# Side-chain requirements for a minibinder against a peptidase C39-like domain

The site on this bacterial peptidase C39-like domain-containing protein poses a problem of mixed chemistry. Much of it consists of loops, where nonpolar side chains lie among exposed backbone groups and charges of both signs. A binder must cover the greasy patches without leaving their polar neighbors unpaired.

Target sequence: MSDYIVKNVPYIAQTTYETCWLAAYKMLLAWKGKPQALAEKLPNHQAMRVDGILDGQFLACRQALGLCSSSYTGFRDADAIEGKLQSYGPIWVSGTYAKGHKHIVVLYGVRGSGNSAEVLINDPATGMSISNPKPDWWPIGWFANRLNPVAYACQHWFDV

Starting sequence of the 64-residue minibinder: MSNGYEDLSDEEIYILVESDLDMLMYNPRFARLYRRLRGKPRAEFVRYMREALQDPEISKLLRY

The predicted pose of the binder on its target:
């Protein structure tokens, strides 16, 4: 049975429909104690802010922020997720999490076991309309089934 | 400006195109290209996919 939440992960809302990537990067930066303004200096930031990020741009963003990445495999097992969260802190994750649309969220907790396990998510879109989002627990199967199986889709710090 | 696809490996491009195929097929030029490349060696397939992803009308289908 898993029960782990990364402490002190701030919630940061996206300000436009195109900026989930930016808000999620700012949550990782703020958690690490780094300036959020570093995400405003990413390669192609101006175009991405207007048009959204391309998954071809994930590598350059990871490199610019000094992040690492994990394989998209292993996010269906609650104990494996707990180990990643303990080692890396919060995880920037891309997937089809917005009604048939690509989206980026921050994974920072896990609870339960087997098929009933759940993952704890900061969804930057929620804060566009709700000023104090409640903890958002997703079924692990739903989360894993929609995780983007492309390179650099799961980004995080090297260690804690 | 760079859209970053030139920096990905052949394997990474291949996986990306196949995972997003349903979306990419909405572009008629991409759909024709993909059908022509069926059965071609992976290196040839990936070379043309990298070129296609440079077209903003195609790559925009992959934006978040």
């Amino acid at each position: 049975m898993s029960d782990y939440i990364v402490k002190n992960v701030p919630y940061i809302a996206q300000t436009t429909y195109e900026t989930c990537w930016l808000a999620a990067y700012k949550m990782l930066l703020a958690w690490k104690g780094k300036p959020q303004a570093l995400a405003e200096k990413l390669p192609n930031h101006q175009a991405m802010r207007v048009d959204g990020i391309l998954d071809g741009q994930f590598l350059a963003c990871r490199q610019a922020l000094g992040l690492c990445s994990s394989s998209y495999t292993g996010f269906r097992d609650a104990d494996a997720i707990e180990g990643k969260l303990q080692s890396y802190g919060p995880i920037w994750v891309s997937g089809t999490y917005a009604k048939g649309h690509k989206h980026i969220v921050v994974l920072y907790g896990v609870r339960g076991s087997g098929n009933s396990a759940e993952v704890l998510i900061n969804d930057p879109a929620t804060g566009m309309s709700i000023s104090n989002p409640k903890p958002d627990w997703w079924p692990i199967g739903w989360f894993a089934n929609r995780l983007n199986p492309v390179a650099y889709a799961c980004q995080h710090w090297f260690d804690v | 400006m760079s859209n970053g696809y030139e920096d990905l490996s052949d394997e990474e491009i291949y996986i990306l195109v196949e995972s997003d195929l349903d979306m990419l097929m909405y572009n008629p030029r991409f759909a024709r290209l993909y059908r022509r490349l069926r059965g071609k060696p992976r290196a040839e397939f990936v070379r043309y996919m990298r070129e296609a992803l440079q077209d903003p009308e195609i790559s925009k289908l992959l934006r978040y």

Every structure and outcome here is computed, and none is measured. Each candidate is built from, and ranked against, the best design so far, called the parent sequence. Mutations always refer to the binder.

## 1. Y5K/R63I/Y64Q

All three positions lie in loops. Y5 rests on target L54 and G56, R63 hydrogen-bonds to the backbone of target G52, and Y64 nestles among target I53, F58, H103 and I104, hydrogen-bonding to S94 and N148. Following these mutations, the target is predicted to be bound less well than by the parent sequence. No reliable pose emerges. Losing the ring of Y64 is a plausible cause, but its effect is not isolated.

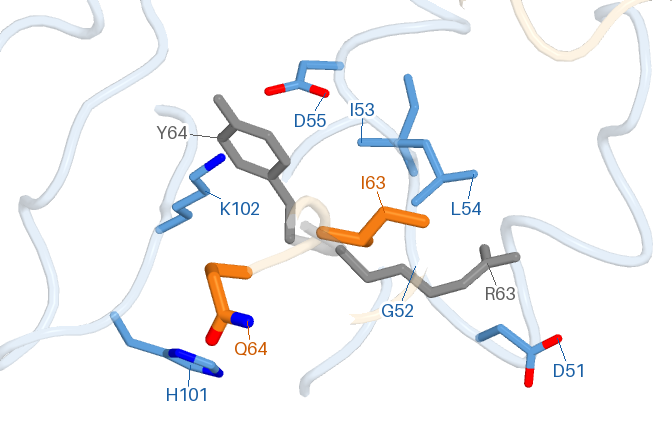
Y64Q and R63I overlaid on the parent pose near target G52, I53 and L54, with old side chains gray, new ones orange and target residues blue. The close-ups each come from a single predicted structure, whose polar contacts are dashed; the text goes by what most predictions agree on, which may be fewer bonds.

## 2. E18Q/S19F

In helix 1, E18 has no lasting target contact, while S19 touches only target P149. The computed reading is a large probable gain in affinity, and this candidate becomes the parent sequence. F19 spreads across target T96 and the stretch from R146 to P149, while Q18 remains unengaged. Burial of the phenyl ring, on a surface that serine is too small to cover, is the likelier explanation.

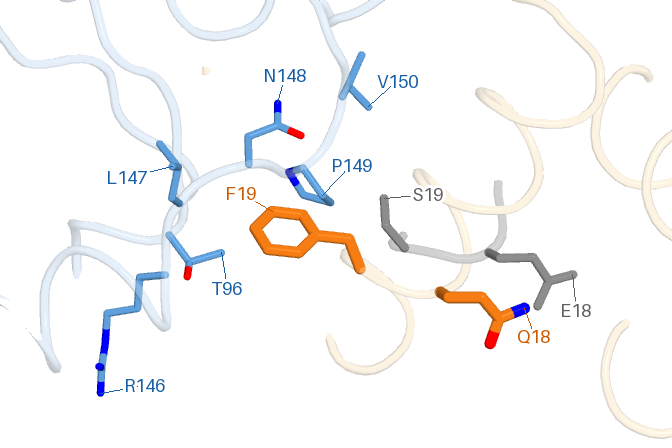
S19F and E18Q, with target T96 and R146 to V150.

## 3. Y5S/L16M

Y5 covers target L54 and G56, and L16, in helix 1, meets target D55 and V150. Following Y5S/L16M, the binder is expected to hold the target far less tightly. S5 makes no stable contact and M16 keeps only target V150, suggesting that both original side chains provide useful packing.

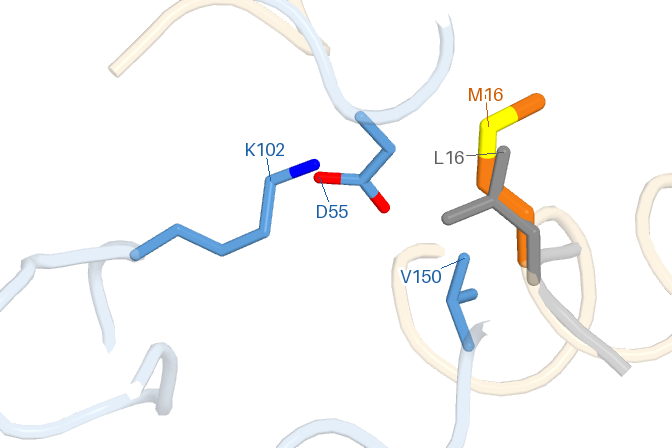
L16M beside target D55, K102 and V150.

## 4. S2A/D20N

Loop residue S2 grazes target N44 and Q57. D20, in helix 1, forms a salt bridge with target K102, close to the like-charged target D55. The variant should, by prediction, bind far less tightly than the parent sequence. N20 loses contact, A2 brushes target R76, and the pose shifts, removing packing by binder Y5, I15 and L16. The salt bridge may help hold the helix in register.

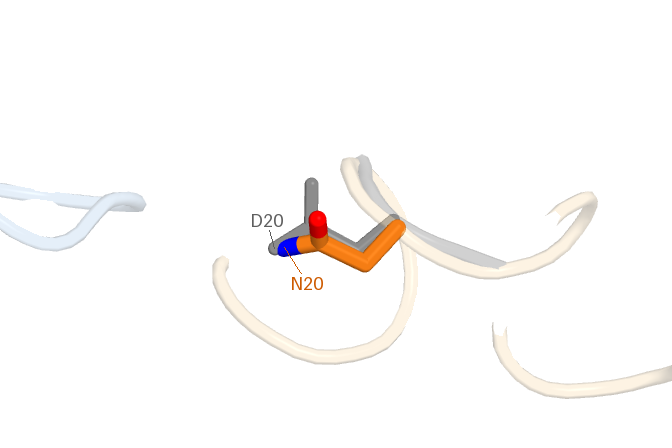
D20N, with the parent binder overlaid on the new pose.

## 5. L8F/D20E/M23W

Loop residue L8 lies against target Y152, while D20 and its helix neighbor M23 engage target K102. Under these mutations, predicted affinity goes down. F8 moves to target D55, G56 and V150, W23 moves to target H101, and E20 keeps the salt bridge. These contacts do not clearly explain the loss.

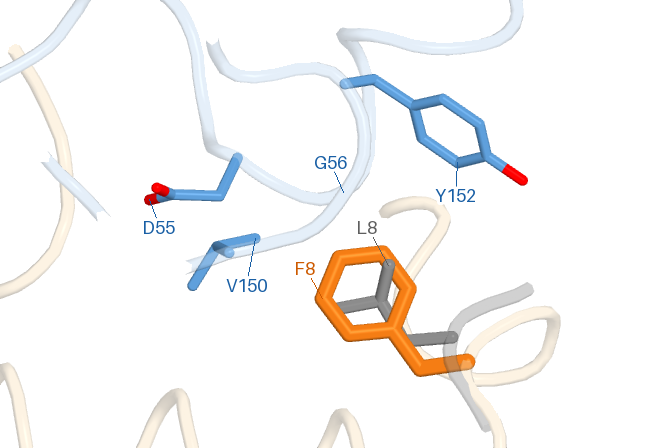
L8F with target D55, G56, V150 and Y152.

## 6. I15A/F19S/M25E

Along helix 1, I15 touches target P149, F19 covers the adjoining patch, and M25 has no regular target partner. With these mutations, the target is expected to be bound far less well than by the parent sequence. A15 only grazes target P149, S19 retains that contact alone, and E25 stays free. Lost nonpolar coverage is the probable cost.

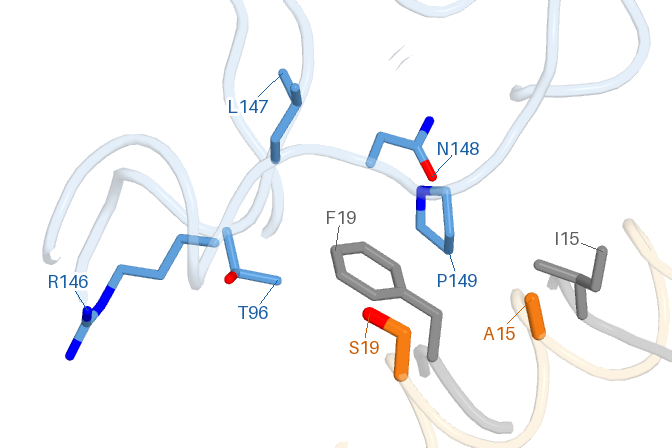
F19S and I15A with target T96 and R146 to P149.

## 7. N3Q/E12R

Loop residue N3 lightly touches target L54, G56 and Q57, and E12, in helix 1, skims target V150 to Y152. The prediction here is a large probable loss of affinity. No dependable pose results. Charge reversal at position 12 may matter, though such light contacts offer little explanation.

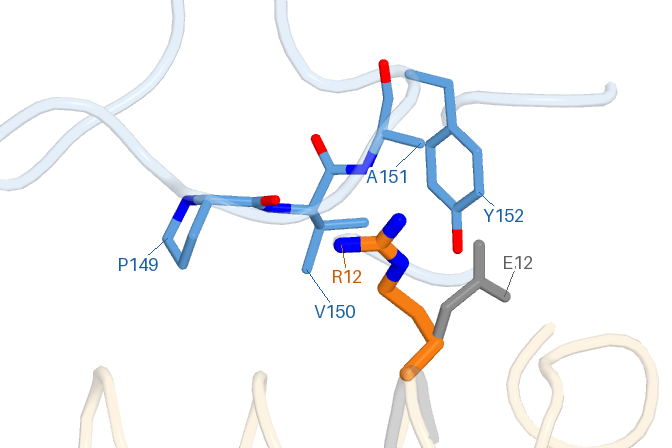
E12R overlaid on the parent pose near target P149 to Y152.

## 8. E12W/M23E/L62Y

E12 borders target Y152, M23 leans on target K102, and L62, in helix 4, grazes target I53 to D55 and K102. Following these mutations, the binder is predicted to bind far less tightly. Its placement is uncertain, so crowding by the new aromatic rings is only a conjecture.

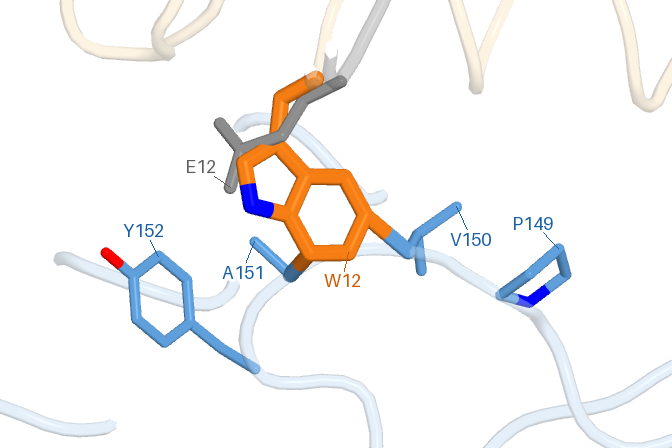
E12W near target P149 to Y152.

## 9. E12K/D20N/R63K

E12 borders target Y152, D20 pairs with target K102, and R63 contacts target D51, G52 and L54. This variant is expected to bind far less tightly than the parent sequence. It finds no convincing pose. Removing the charge at position 20 may contribute, as suspected for candidate 4.

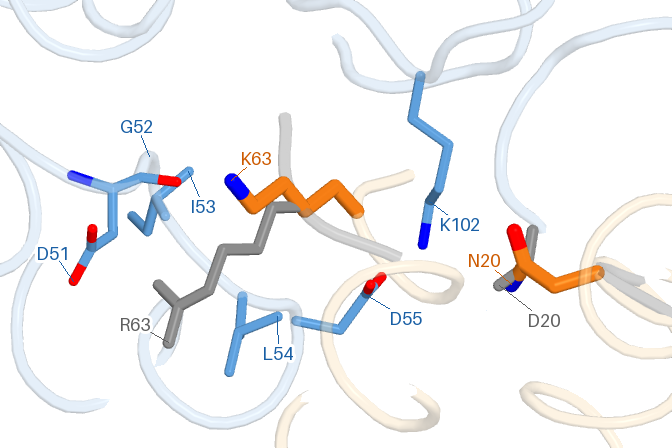
R63K and D20N overlaid on the parent pose near target D51 to D55 and K102.

## 10. I15A/F19S/M23F

I15 and F19 share target P149, and M23 sits on target K102. Under this combination, computed affinity falls sharply. F23 adds contact with target T96, but A15 disengages and S19 keeps only target P149. The new ring apparently cannot make up for the lost packing.

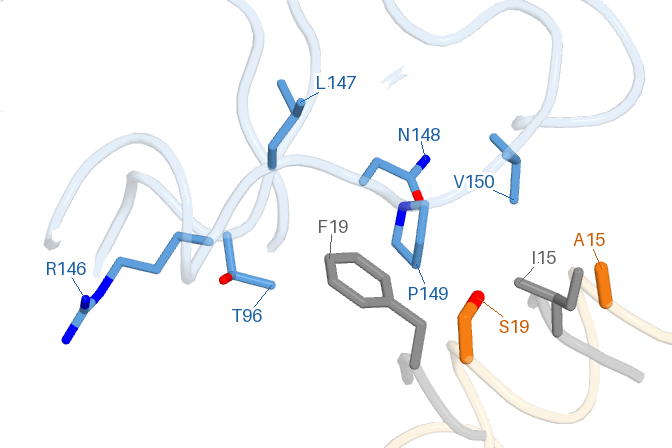
F19S and I15A beside target T96 and R146 to V150.

## 11. N3Y/F19S

N3 skims target L54, while F19 spans target T96 and R146 to P149. Following N3Y/F19S, the target is predicted to be bound far more weakly than by the parent sequence. Y3 settles on target L54 as Y5 leaves it, and S19 scarcely reaches target P149. A large loss with I15 intact strengthens the case for F19.

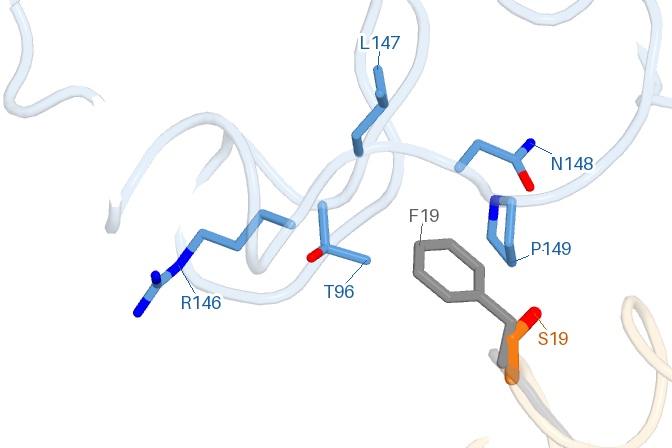
F19S with target T96 and R146 to P149.

## 12. E12H/D20Y

E12 lightly contacts target V150 to Y152, and D20 bridges to target K102. The modelled result is a probable loss of affinity. H12 hydrogen-bonds to the backbone of target A151, while Y20 lies on target T96 and K102 and hydrogen-bonds to N148. These additions seem insufficient to replace the acidic side chains and the salt bridge.

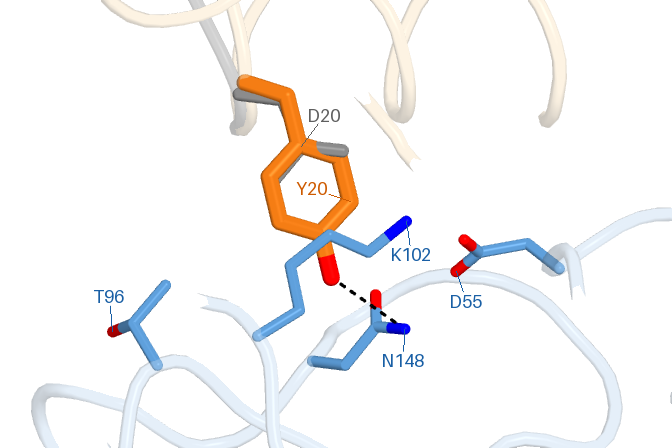
D20Y among target D55, T96, K102 and N148.

## 13. M23F/Y26K

M23 touches only target K102, and Y26, further along helix 1, has no persistent contact. Following M23F/Y26K, the binder is predicted to bind more tightly, and it becomes the parent sequence. F23 covers target T96, G100, H101 and K102, while K26 stays unengaged. The broader packing may be responsible, although the mutations are not separated.

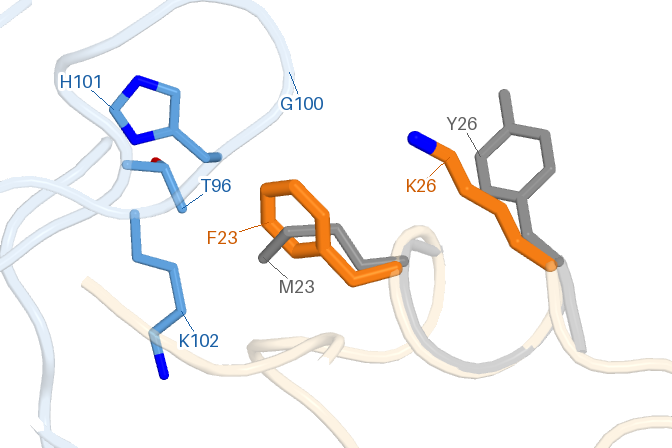
M23F and Y26K with target T96 and G100 to K102.

## 14. Y5N/F19V

Y5 rests on target L54 and G56, and F19 on the patch around target P149. The variant should, in the calculation, bind far less tightly than the parent sequence. No trustworthy pose is found. Both rings are gone, and valine, though nonpolar, is probably too short to stand in for phenylalanine.

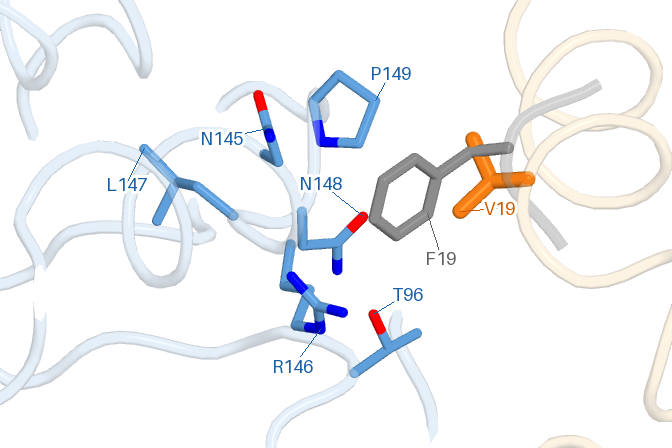
F19V near target T96 and N145 to P149.

## 15. F19R/R63L

F19 covers target T96 and R146 to P149, and in this parent sequence R63 hydrogen-bonds to the backbone of target D51. Under F19R/R63L, predicted affinity drops steeply. The pose is unresolved, but R19 would plausibly bring a like charge near target R146, and leucine has no side-chain hydrogen-bond donor.

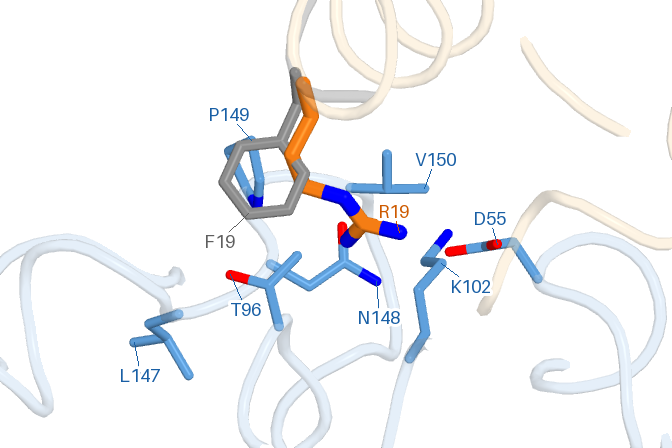
F19R overlaid on the parent pose near target T96, K102 and L147 to V150.

## 16. I15V/F23R/S59T

I15 touches target P149, F23 covers target T96 and G100 to K102, and S59, in helix 4, grazes target L54. Following these mutations, the target is expected to be bound better, and this candidate becomes the parent sequence. V15 keeps target P149, T59 rests more fully on target L54, and the backbone of binder L62 gains a hydrogen bond to target K102. R23 lies against that lysine despite their like charges, so the benefit may instead come from a closer fit at positions 15 and 59.

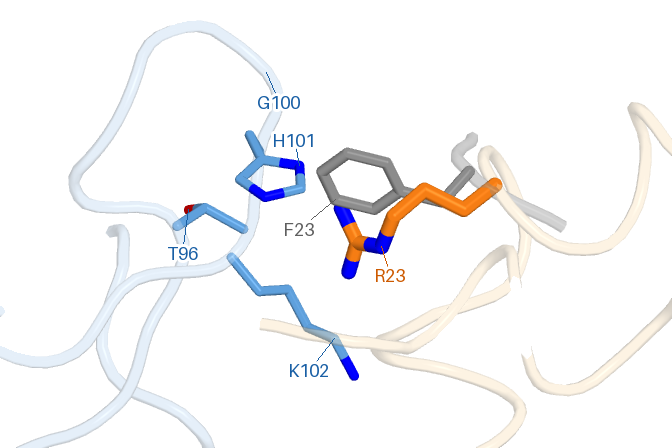
F23R beside target T96 and G100 to K102.

## 17. S2A/R23F

S2 brushes target N44 and Q57, and R23 lies along target K102. The computed reading is probably no real difference in affinity, so the parent sequence stays. A2 makes no lasting contact, while F23 regains target T96, G100 and H101. Unless the effects cancel, position 23 accepts either side chain and S2 matters little, which points to D20N as the liability in candidate 4.

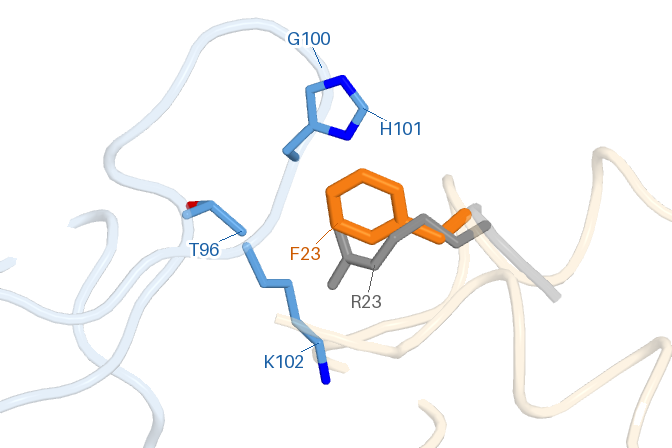
R23F beside target T96 and G100 to K102.

## What the predictions favor

Candidate 16 is the best design overall and is predicted to bind far better than the start. It carries I15V/E18Q/S19F/M23R/Y26K/S59T.

Final sequence: MSNGYEDLSDEEIYVLVQFDLDRLMKNPRFARLYRRLRGKPRAEFVRYMREALQDPEITKLLRY

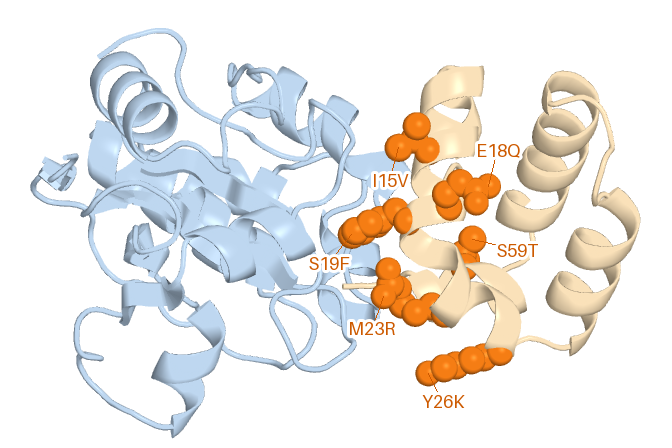
The final complex, with the target pale blue, the binder pale orange and side chains that differ from the start as orange spheres.

The predictions favor two aromatic anchors and a salt bridge. F19 covers the target surface around T96 and P149, Y64 combines packing near target F58 and I104 with hydrogen bonds, and D20 pairs with target K102. The case for F19 is the strongest, while that for Y64 rests mainly on its contacts. Y5, V15, L16 and T59 add packing around target L54, P149 and V150, R63 donates a hydrogen bond to the target backbone, and position 23 accommodates arginine or phenylalanine.

The predictions disfavor small or positively charged residues at position 19, loss of the charge at 20, and removal of the rings at 5 and 64. Every replacement of E12 or R63 also accompanies weaker predicted binding, so both are best retained, although neither is ever mutated alone.